# Editing an antibody against a Bradyrhizobium WGR domain protein

The target is a WGR domain-containing protein from an unclassified Bradyrhizobium: MALQFHRAVEHLEVWSASSNGFSFVITYESPNGPGFHGRPGYMASWRPLRVSKGATKIGGSPFDTFAQAEEACNAMLMHLQTHR

The starting antibody Fv, numbered sequentially along its heavy (H:) and light (L:) chains, with target residues left unprefixed below: VH: QVQLVQSGAEVKKPGSSVKVSCKASGGSIDDFGIGWVRQAPGQGLEWVGSVFAAVGLINYARKFQGRVTITADKSSNIAYMELTSLRFEDTAVYYCARDRNIVVIVPDDDDDNEREVWGQGTTVTVSS VL: QSALTQPPSASGSPGQSVTISCTGTYNDVGSLSQVSWYQQHAGKVPKLMIFEVSRRESGVPDRFSGSKSGNTASLTVSGLQAEDEADYYCSSFRILKMQWVFGGGTKLTVL

Predicted structure:
């Protein structure tokens, strides 16, 4: 089932979605923002809803477009579902 | 500082199996992924598979699917790679390394969890 | 055959710059979006130099730089030194296939 992203905080570039016990977050990483890693773009991450540890970055982050980050999140969800 | 120490060299016959261990120190394998990369004599690097025990993620290279099993034992802080039905072409140095494609984001300690670490390598020779 | 194509060799004189290319041959969202570069001296374990296309690993001199343009990532080594003579591998993650891939490697010779 495809993830439905919504803006988690008004006026911030933070989007979230969840499905099947997993949470996904997309943030825009800018040169002046927190967590900048040398290339601007859309950072995608996931975590199991029951785990208190921080989120896991999705390989390929940061992405050039939001749509690419969404596609990566959906690919990761598919992989996680087949790994039950 | 995280270190990865691997088990010793192995000489195996075709058709047998090998299980290589990778013990972490200076950090818990519950906080980072372990990837396995091999290098045949005179050849390049080849990813075999990875495990991230904290989130139950295991990922194998398609080439090895069905012949490789990668596991992690959090209590002993050891990851394992087992390769079955060995062939002459499996002769290589097998490395474990911190897997950079899956990262647990930890708010206060990201530099240590992102730093690259490789084991010393384990030579596996498949010979009659 | 590698999904990432590197030239088999490259060379330069001390003090010069050399660029090693890494060209993707597959077309998915993970292609070259997270390119890493590894250095390997003969008989030694590989060492990560660059990750996320252009980020230097801790302790790597700033004369090592990474970039990408289209379907090609590049490692540039400026101010070439004798100790830079090594094999260099690019790697990338194919997100839609969940597969980590390495290029075939480039032997860099310092003349």
């Amino acid at each position: 089932m495809a993830l439905q992203f919504h803006r988690a905080v008004e006026h911030l570039e933070v989007w979230s979605a969840s499905s099947n016990g997993f949470s996904f977050v997309i943030t825009y990483e800018s040169p002046n923002g927190p967590g900048f890693h040398g290339r601007p773009g859309y950072m995608a991450s996931w975590r199991p809803l029951r785990v208190s540890k921080g989120a896991t970055k999705i390989g390929g982050s940061p992405f050039d477009t939001f749509a690419q980050a969404e596609e990566a999140c959906n690919a990761m969800l598919m992989h996680l579902q087949t790994h039950r | 500082q995280v270190q990865l120490v691997q088990s010793g060299a192995e000489v195996k016959k075709p058709g047998s199996s090998v299980k290589v261990s990778c013990k972490a120190s200076g950090g818990s394998i519950d906080d980072f992924g372990i990837g396995w990369v091999r290098q045949a004599p005179g050849q390049g690097l080849e990813w075999v598979g990875s495990v991230f025990a904290a989130v139950g993620l295991i990922n194998y290279a398609r080439k090895f699917q069905g012949r490789v099993t990668i596991t992690a034992d959090k209590s002993s802080n050891i990851a394992y790679m087992e390769l079955t039905s060995l062939r002459f072409e499996d002769t290589a140095v097998y490395y474990c390394a911190r897997d950079r494609n899956i990262v647990v984001i930890v708010p206060d300690d990201d530099d240590d969890n992102e730093r690259e670490v490789w084991g010393q390598g384990t030579t596996v020779t498949v010979s009659s | 055959q590698s999904a990432l194509t590197q030239p088999p060799s490259a060379s330069g004189s001390p003090g010069q710059s050399v660029t090693i290319s890494c060209t993707g041959t597959y077309n998915d969202v993970g292609s070259l979006s997270q390119v890493s570069w590894y250095q390997q001296h003969a008989g030694k374990v590989p060492k990560l130099m660059i990750f996320e296309v252009s980020r230097r690993e801790s302790g790597v001199p700033d004369r090592f730089s990474g970039s990408k343009s289209g379907n090609t990532a590049s490692l540039t080594v400026s101010g070439l030194q004798a100790e830079d003579e090594a094999d260099y591998y690019c790697s990338s993650f194919r997100i839609l296939k969940m597969q980590w891939v390495f290029g075939g490697g480039t032997k860099l010779t310092v003349l």

All structures and outcomes here are computed predictions, plausible but unchecked by experiment.

1. What happens when H:D30E in CDR-H1 joins L:F93S and L:M98F in CDR-L3? The design ranks lower than its parent, the starting antibody. The swaps lengthen an acid, remove one aromatic ring and add another. Neither version is placed reliably on the target, so contacts cannot explain the drop.

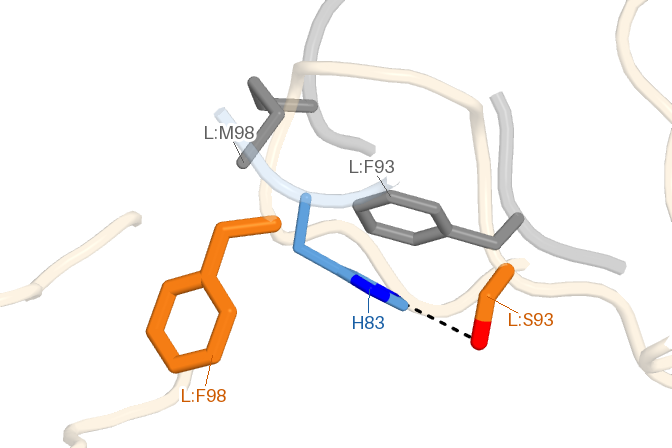
L:M98F and L:F93S near target H83, with the old binder overlaid on the new pose; old side chains are gray, new ones orange and target residues blue. The close-ups each come from a single predicted structure, whose polar contacts are dashed; some don't hold up in repeat predictions, and the text doesn't count them.

2. How does the parent respond to L:V29I in CDR-L1 and L:E52R in CDR-L2? Predicted affinity is lower. One swap adds a carbon and the other reverses a charge, but the binding geometry stays uncertain and neither can be singled out.

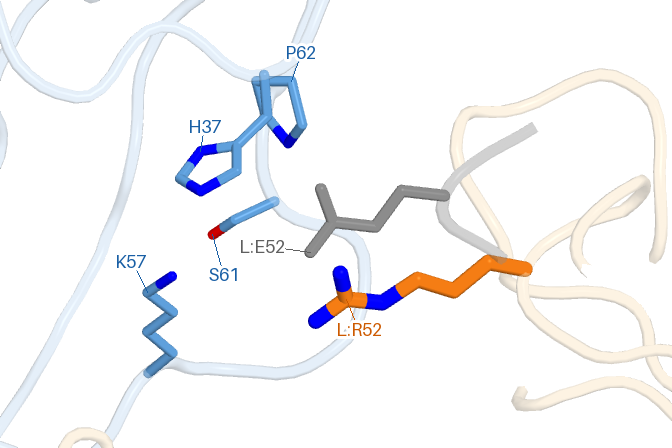
L:E52R with target H37, K57, S61 and P62.

3. What about H:E114L in CDR-H3 with L:S54N in CDR-L2? This pair is predicted to be damaging. An acid becomes a hydrophobe and a hydroxyl becomes an amide, with no dependable contacts to show which matters.

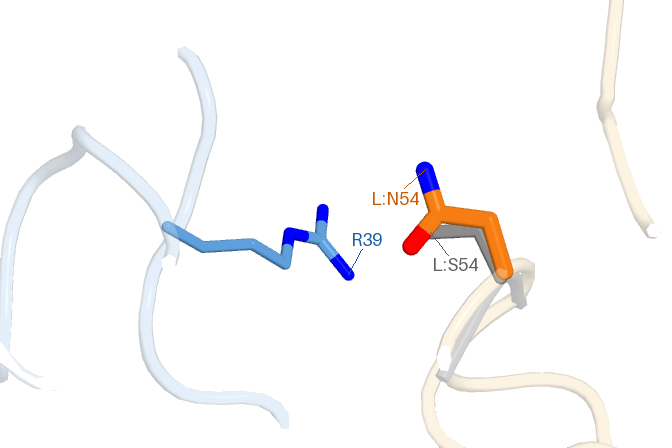
L:S54N near target R39, with the old binder overlaid on the new pose.

4. Where do H:L57I in CDR-H2, H:N101Q in CDR-H3 and L:F93I lead? The trio ranks lower. The heavy-chain swaps change shape or length while keeping their chemical character, and the light-chain swap gives up a ring. The pose remains unresolved.

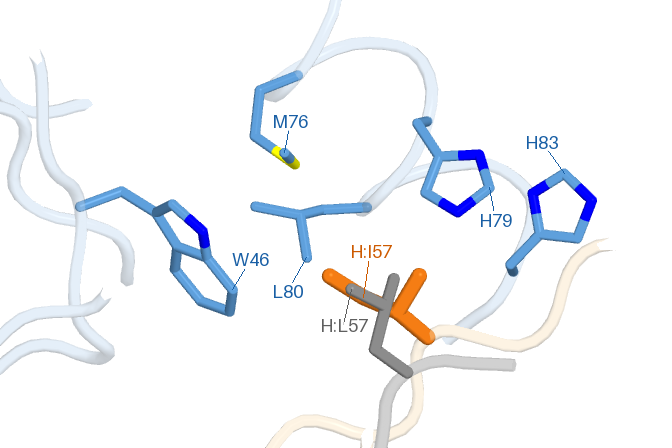
H:L57I with target W46, M76, H79, L80 and H83.

5. What does H:I105V in CDR-H3 do alone? It lowers predicted affinity. Valine keeps isoleucine's branch but is a carbon shorter. The loss belongs to this swap, although there is no trustworthy interface to explain it.

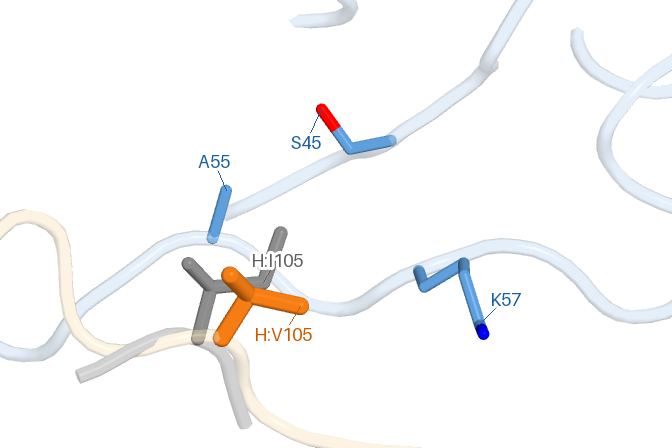
H:I105V with target S45, A55 and K57.

6. How do H:L57G and the CDR-L1 swap L:S33Y fare together? They rank below the parent. Glycine removes a side chain and frees the backbone, while tyrosine puts a large ring where a small hydroxyl was. The model still cannot settle how the antibody sits.

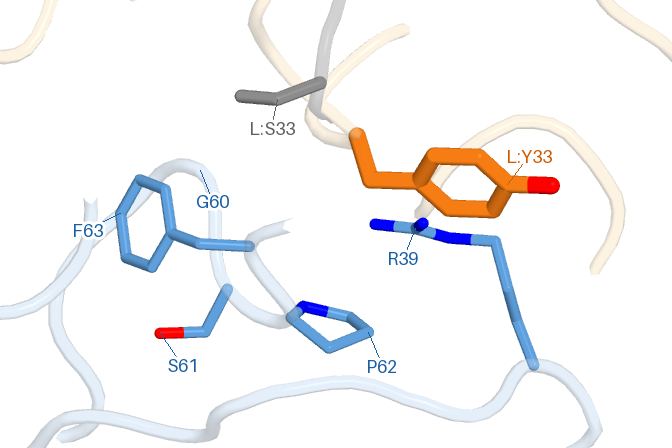
L:S33Y with target R39, G60, S61, P62 and F63.

7. What if L:M98F is paired with H:I58L in CDR-H2? Predicted affinity falls, again without a reliable pose. Phenylalanine at L:98 also appears in step 1, but both times it has company, so its own effect is unknown.

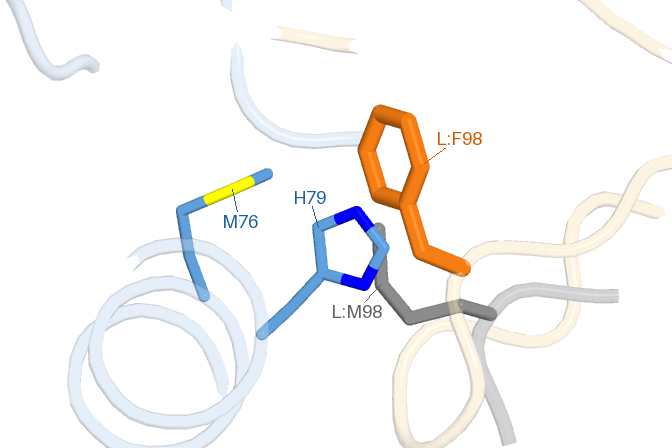
L:M98F with target M76 and H79.

8. What comes of H:N59S in CDR-H2, H:I105P and L:F93L? The combination is predicted to be damaging. Two side chains shrink, and proline constrains CDR-H3 while removing a backbone hydrogen-bond donor. Contacts offer no explanation, and the starting antibody remains the parent.

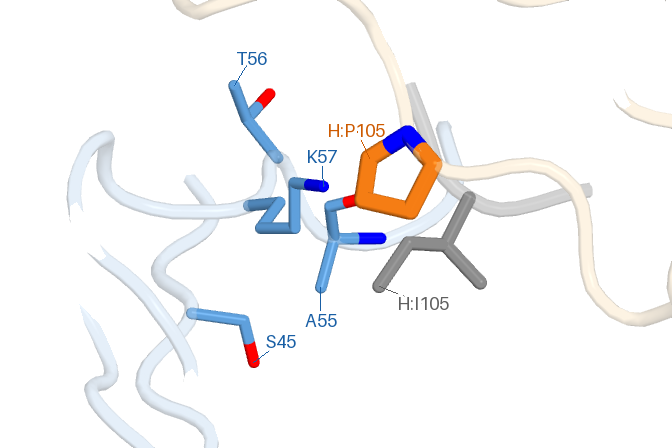
H:I105P with target S45, A55, T56 and K57.

9. How about L:Q34S in CDR-L1 with L:M98L? Predicted affinity is higher, and both swaps carry forward. The antibody now takes a defined position, with L:S34 against target G60 and L:L98 against H79. A small serine may let the loop approach the glycine's exposed backbone, and leucine offers the histidine ring a less flexible partner than methionine. Either swap could be responsible.

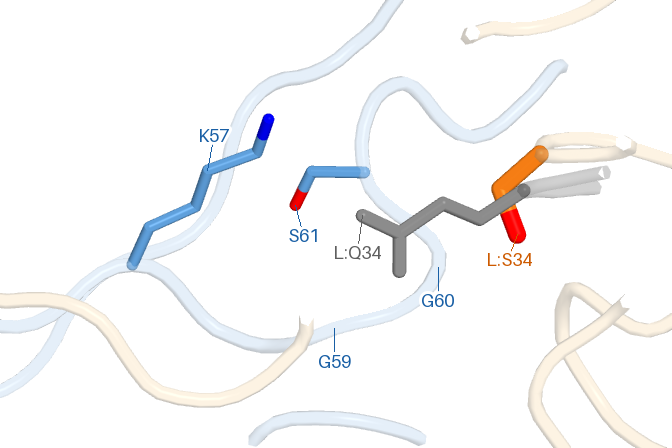
L:Q34S with target K57, G59, G60 and S61.

10. What do H:I102L and H:V106I in CDR-H3 do alongside L:S33N? The design ranks higher and becomes the parent. L:S33 only grazes its neighbours, whereas L:N33 rests against R39 and hydrogen-bonds to D64 and the backbones of G60 and P62. The G60 bond uses its own backbone, but an amide that both donates and accepts bonds plausibly suits this polar loop.

   H:I106 reaches K53, where valine has no steady contact, while H:L102 keeps a faint touch on T56 and loses that on K57. Elsewhere, H:D31 meets K53, H:N101 meets G59, L:S34 loosens from G60, and L:K68 leaves the like-charged R39. No swap can take sole credit.

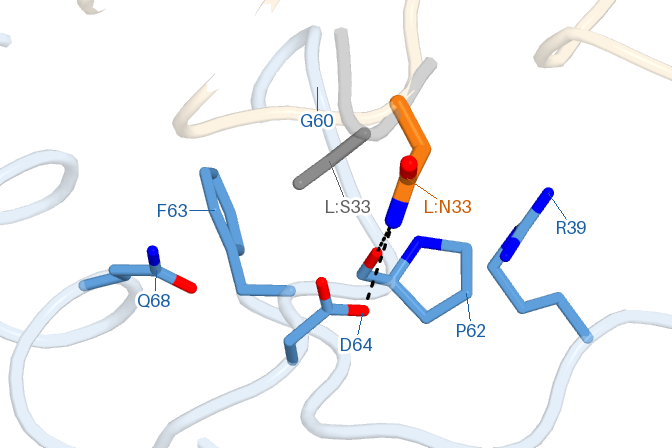
L:S33N with target R39, G60, P62, F63, D64 and Q68.

11. What is the effect of adding charges through H:I106E and L:L98R? Predicted affinity is far lower. In the parent, H:I106 lies against K53 and L:L98 against M76 and H79, but the variant has no reliable pose. Glutamate near a lysine looks attractive, and arginine seems a poor partner for the largely nonpolar M76 patch, yet their effects cannot be separated.

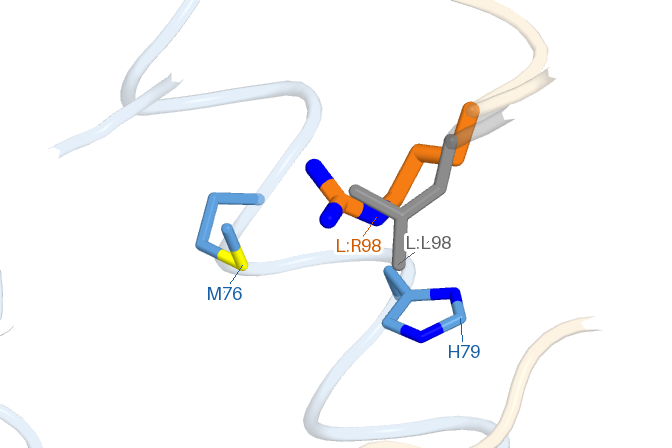
L:L98R with target M76 and H79.

12. How does L:G30R in CDR-L1 compare? It is predicted to be tolerated, ranking about level, and the parent stays. Glycine makes no steady contact, whereas arginine leans on F63 and forms a salt bridge with E71. Meanwhile, H:N101 loses G59, L:L32 loses G60, and L:Y26 loses its hydrogen bond to Q68. The gains and losses may simply cancel.

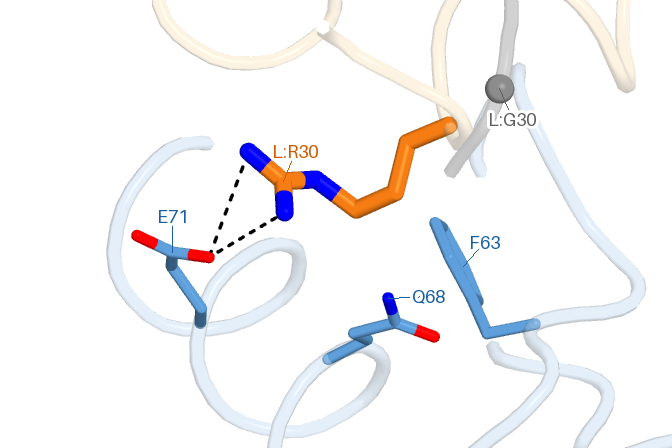
L:G30R with target F63, Q68 and E71, with the old binder overlaid on the new pose.

13. What follows from two alanines, L:S31A in CDR-L1 and L:L98A? The design ranks lower. L:31 brushes F63 and Q68 with either residue, but L:A98 keeps only H79 and no longer reaches M76. H:D31 also loses K53, and L:I95 loses target I58. Reduced hydrophobic contact at L:98 is a likely cause, though the swap is not isolated.

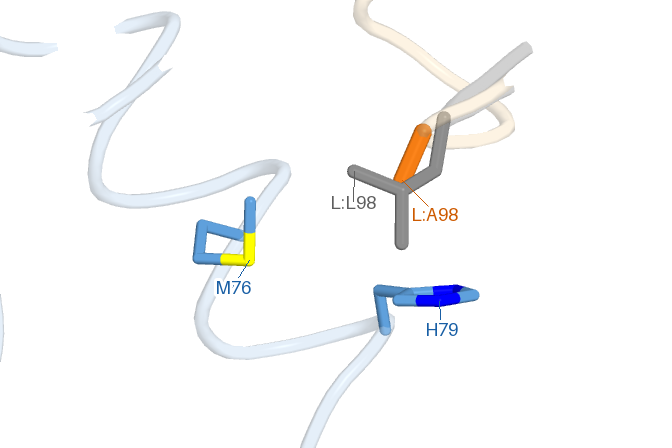
L:L98A with target M76 and H79.

14. How do L:S34P and the CDR-L3 swap L:L96Q turn out? They are predicted to be severely damaging. In the parent, L:S34 skims G60, while L:L96 rests on E71 and hydrogen-bonds to H79 through its backbone. After the swaps, the pose is uncertain. Proline might distort CDR-L1, or glutamine might be too polar to replace leucine's packing.

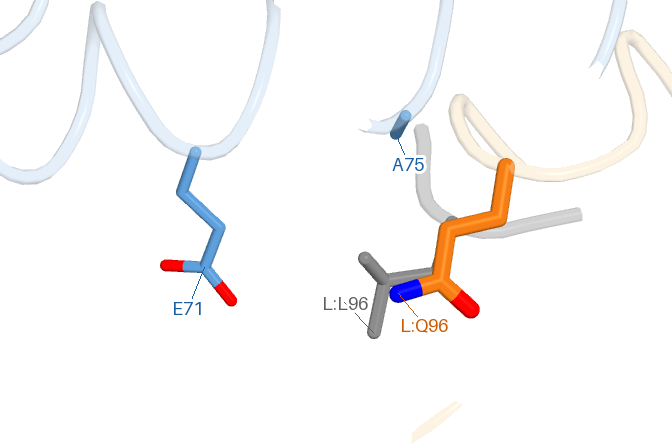
L:L96Q with target E71 and A75.

15. What does L:V29P do on its own? It is predicted to be advantageous and joins the parent. Valine has no steady target contact, but proline nestles against F63, Q68 and E71. Its ring can fit against an aromatic face and may hold CDR-L1 in a suitable shape.

    Farther away, H:L57 gains L80, and both H:N59 and the backbone of H:I58 hydrogen-bond to H83. These gains may help outweigh the loss of H:N101's contact with G59, H:E114's salt bridge to K57 and L:Y26's bond to Q68.

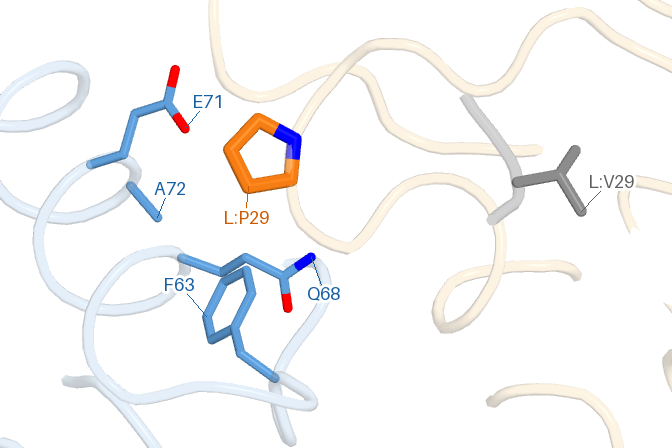
L:V29P with target F63, Q68, E71 and A72, with the old binder overlaid on the new pose.

16. What changes with L:L96V? Predicted affinity drops. The backbone bond to H79 survives, but the shorter valine loses E71, suggesting that leucine's reach matters. L:P29 gains A72, while CDR-H2 gives up H:V55's bond to R84, H:L57's contact with L80 and H:I58's bond to H83.

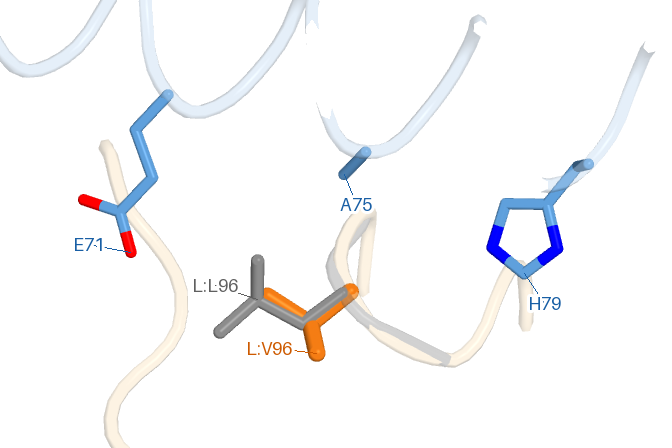
L:L96V with target E71, A75 and H79.

17. How does H:L57I fare as a single swap? It ranks lower and is not kept. Leucine touches H79, L80 and H83, while isoleucine misses H79. H:I58 and H:N59 also lose their hydrogen bonds to H83, and H:N59 its packing there, although L:P29 gains A72. Branching closer to the backbone probably fits this site less well.

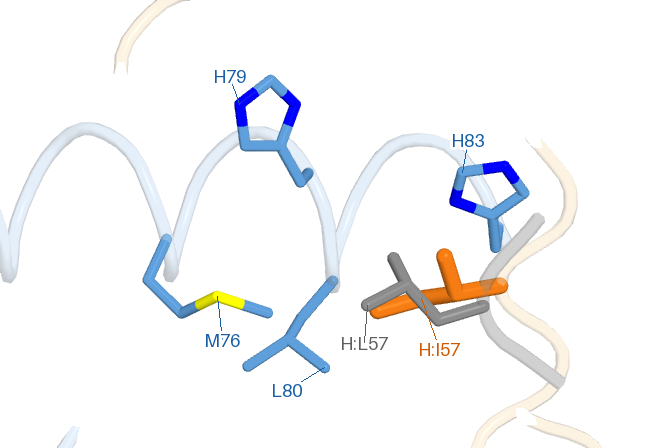
H:L57I with target M76, H79, L80 and H83.

The best design comes from step 15 and carries H:I102L, H:V106I, L:V29P, L:S33N, L:Q34S and L:M98L. It ranks far higher than the start, with moderate confidence in its predicted interface.

Its sequence is: VH: QVQLVQSGAEVKKPGSSVKVSCKASGGSIDDFGIGWVRQAPGQGLEWVGSVFAAVGLINYARKFQGRVTITADKSSNIAYMELTSLRFEDTAVYYCARDRNLVVIIPDDDDDNEREVWGQGTTVTVSS VL: QSALTQPPSASGSPGQSVTISCTGTYNDPGSLNSVSWYQQHAGKVPKLMIFEVSRRESGVPDRFSGSKSGNTASLTVSGLQAEDEADYYCSSFRILKLQWVFGGGTKLTVL

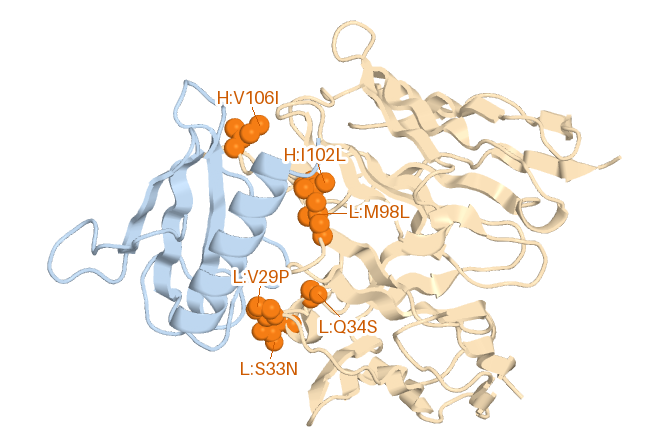
The whole final complex, with the target pale blue, the binder pale orange and side chains that differ from the start as orange spheres.

So what does this target want? Along its helical surface, the predictions favor nonpolar side chains of the right shape: proline at L:29 against F63, Q68 and E71, and leucines at L:96 against E71 and H:57 against H79, L80 and H83. These have the clearest support, from single swaps. L:L98 and L:I95 add cover over M76, while the backbones of L:I95 and L:L96 bond to H79, and H:I58 and H:N59 bond to H83.

Around the target's loops, the favored design has asparagine at L:33 by R39 and P62, a small serine at L:34, and hydrophobic H:V104 and H:I106 against K53. The backbone of H:I105 pairs with A55, and the acids H:D31 and H:E52's light-chain namesake, L:E52, form salt bridges with K53 and K57, respectively. H:F52 and H:V55 cover W46, and L:F93 lies against G59. These roles rest on modelled contacts and mostly on grouped swaps, where tested at all.

The predictions argue against valine at L:96 or H:105 and isoleucine at H:57. They also disfavor charging H:106 and L:98 together, pairing proline at L:34 with glutamine at L:96, and pairing alanines at L:31 and L:98. Even a new salt bridge, as at L:30, may bring no predicted gain when other contacts slip away.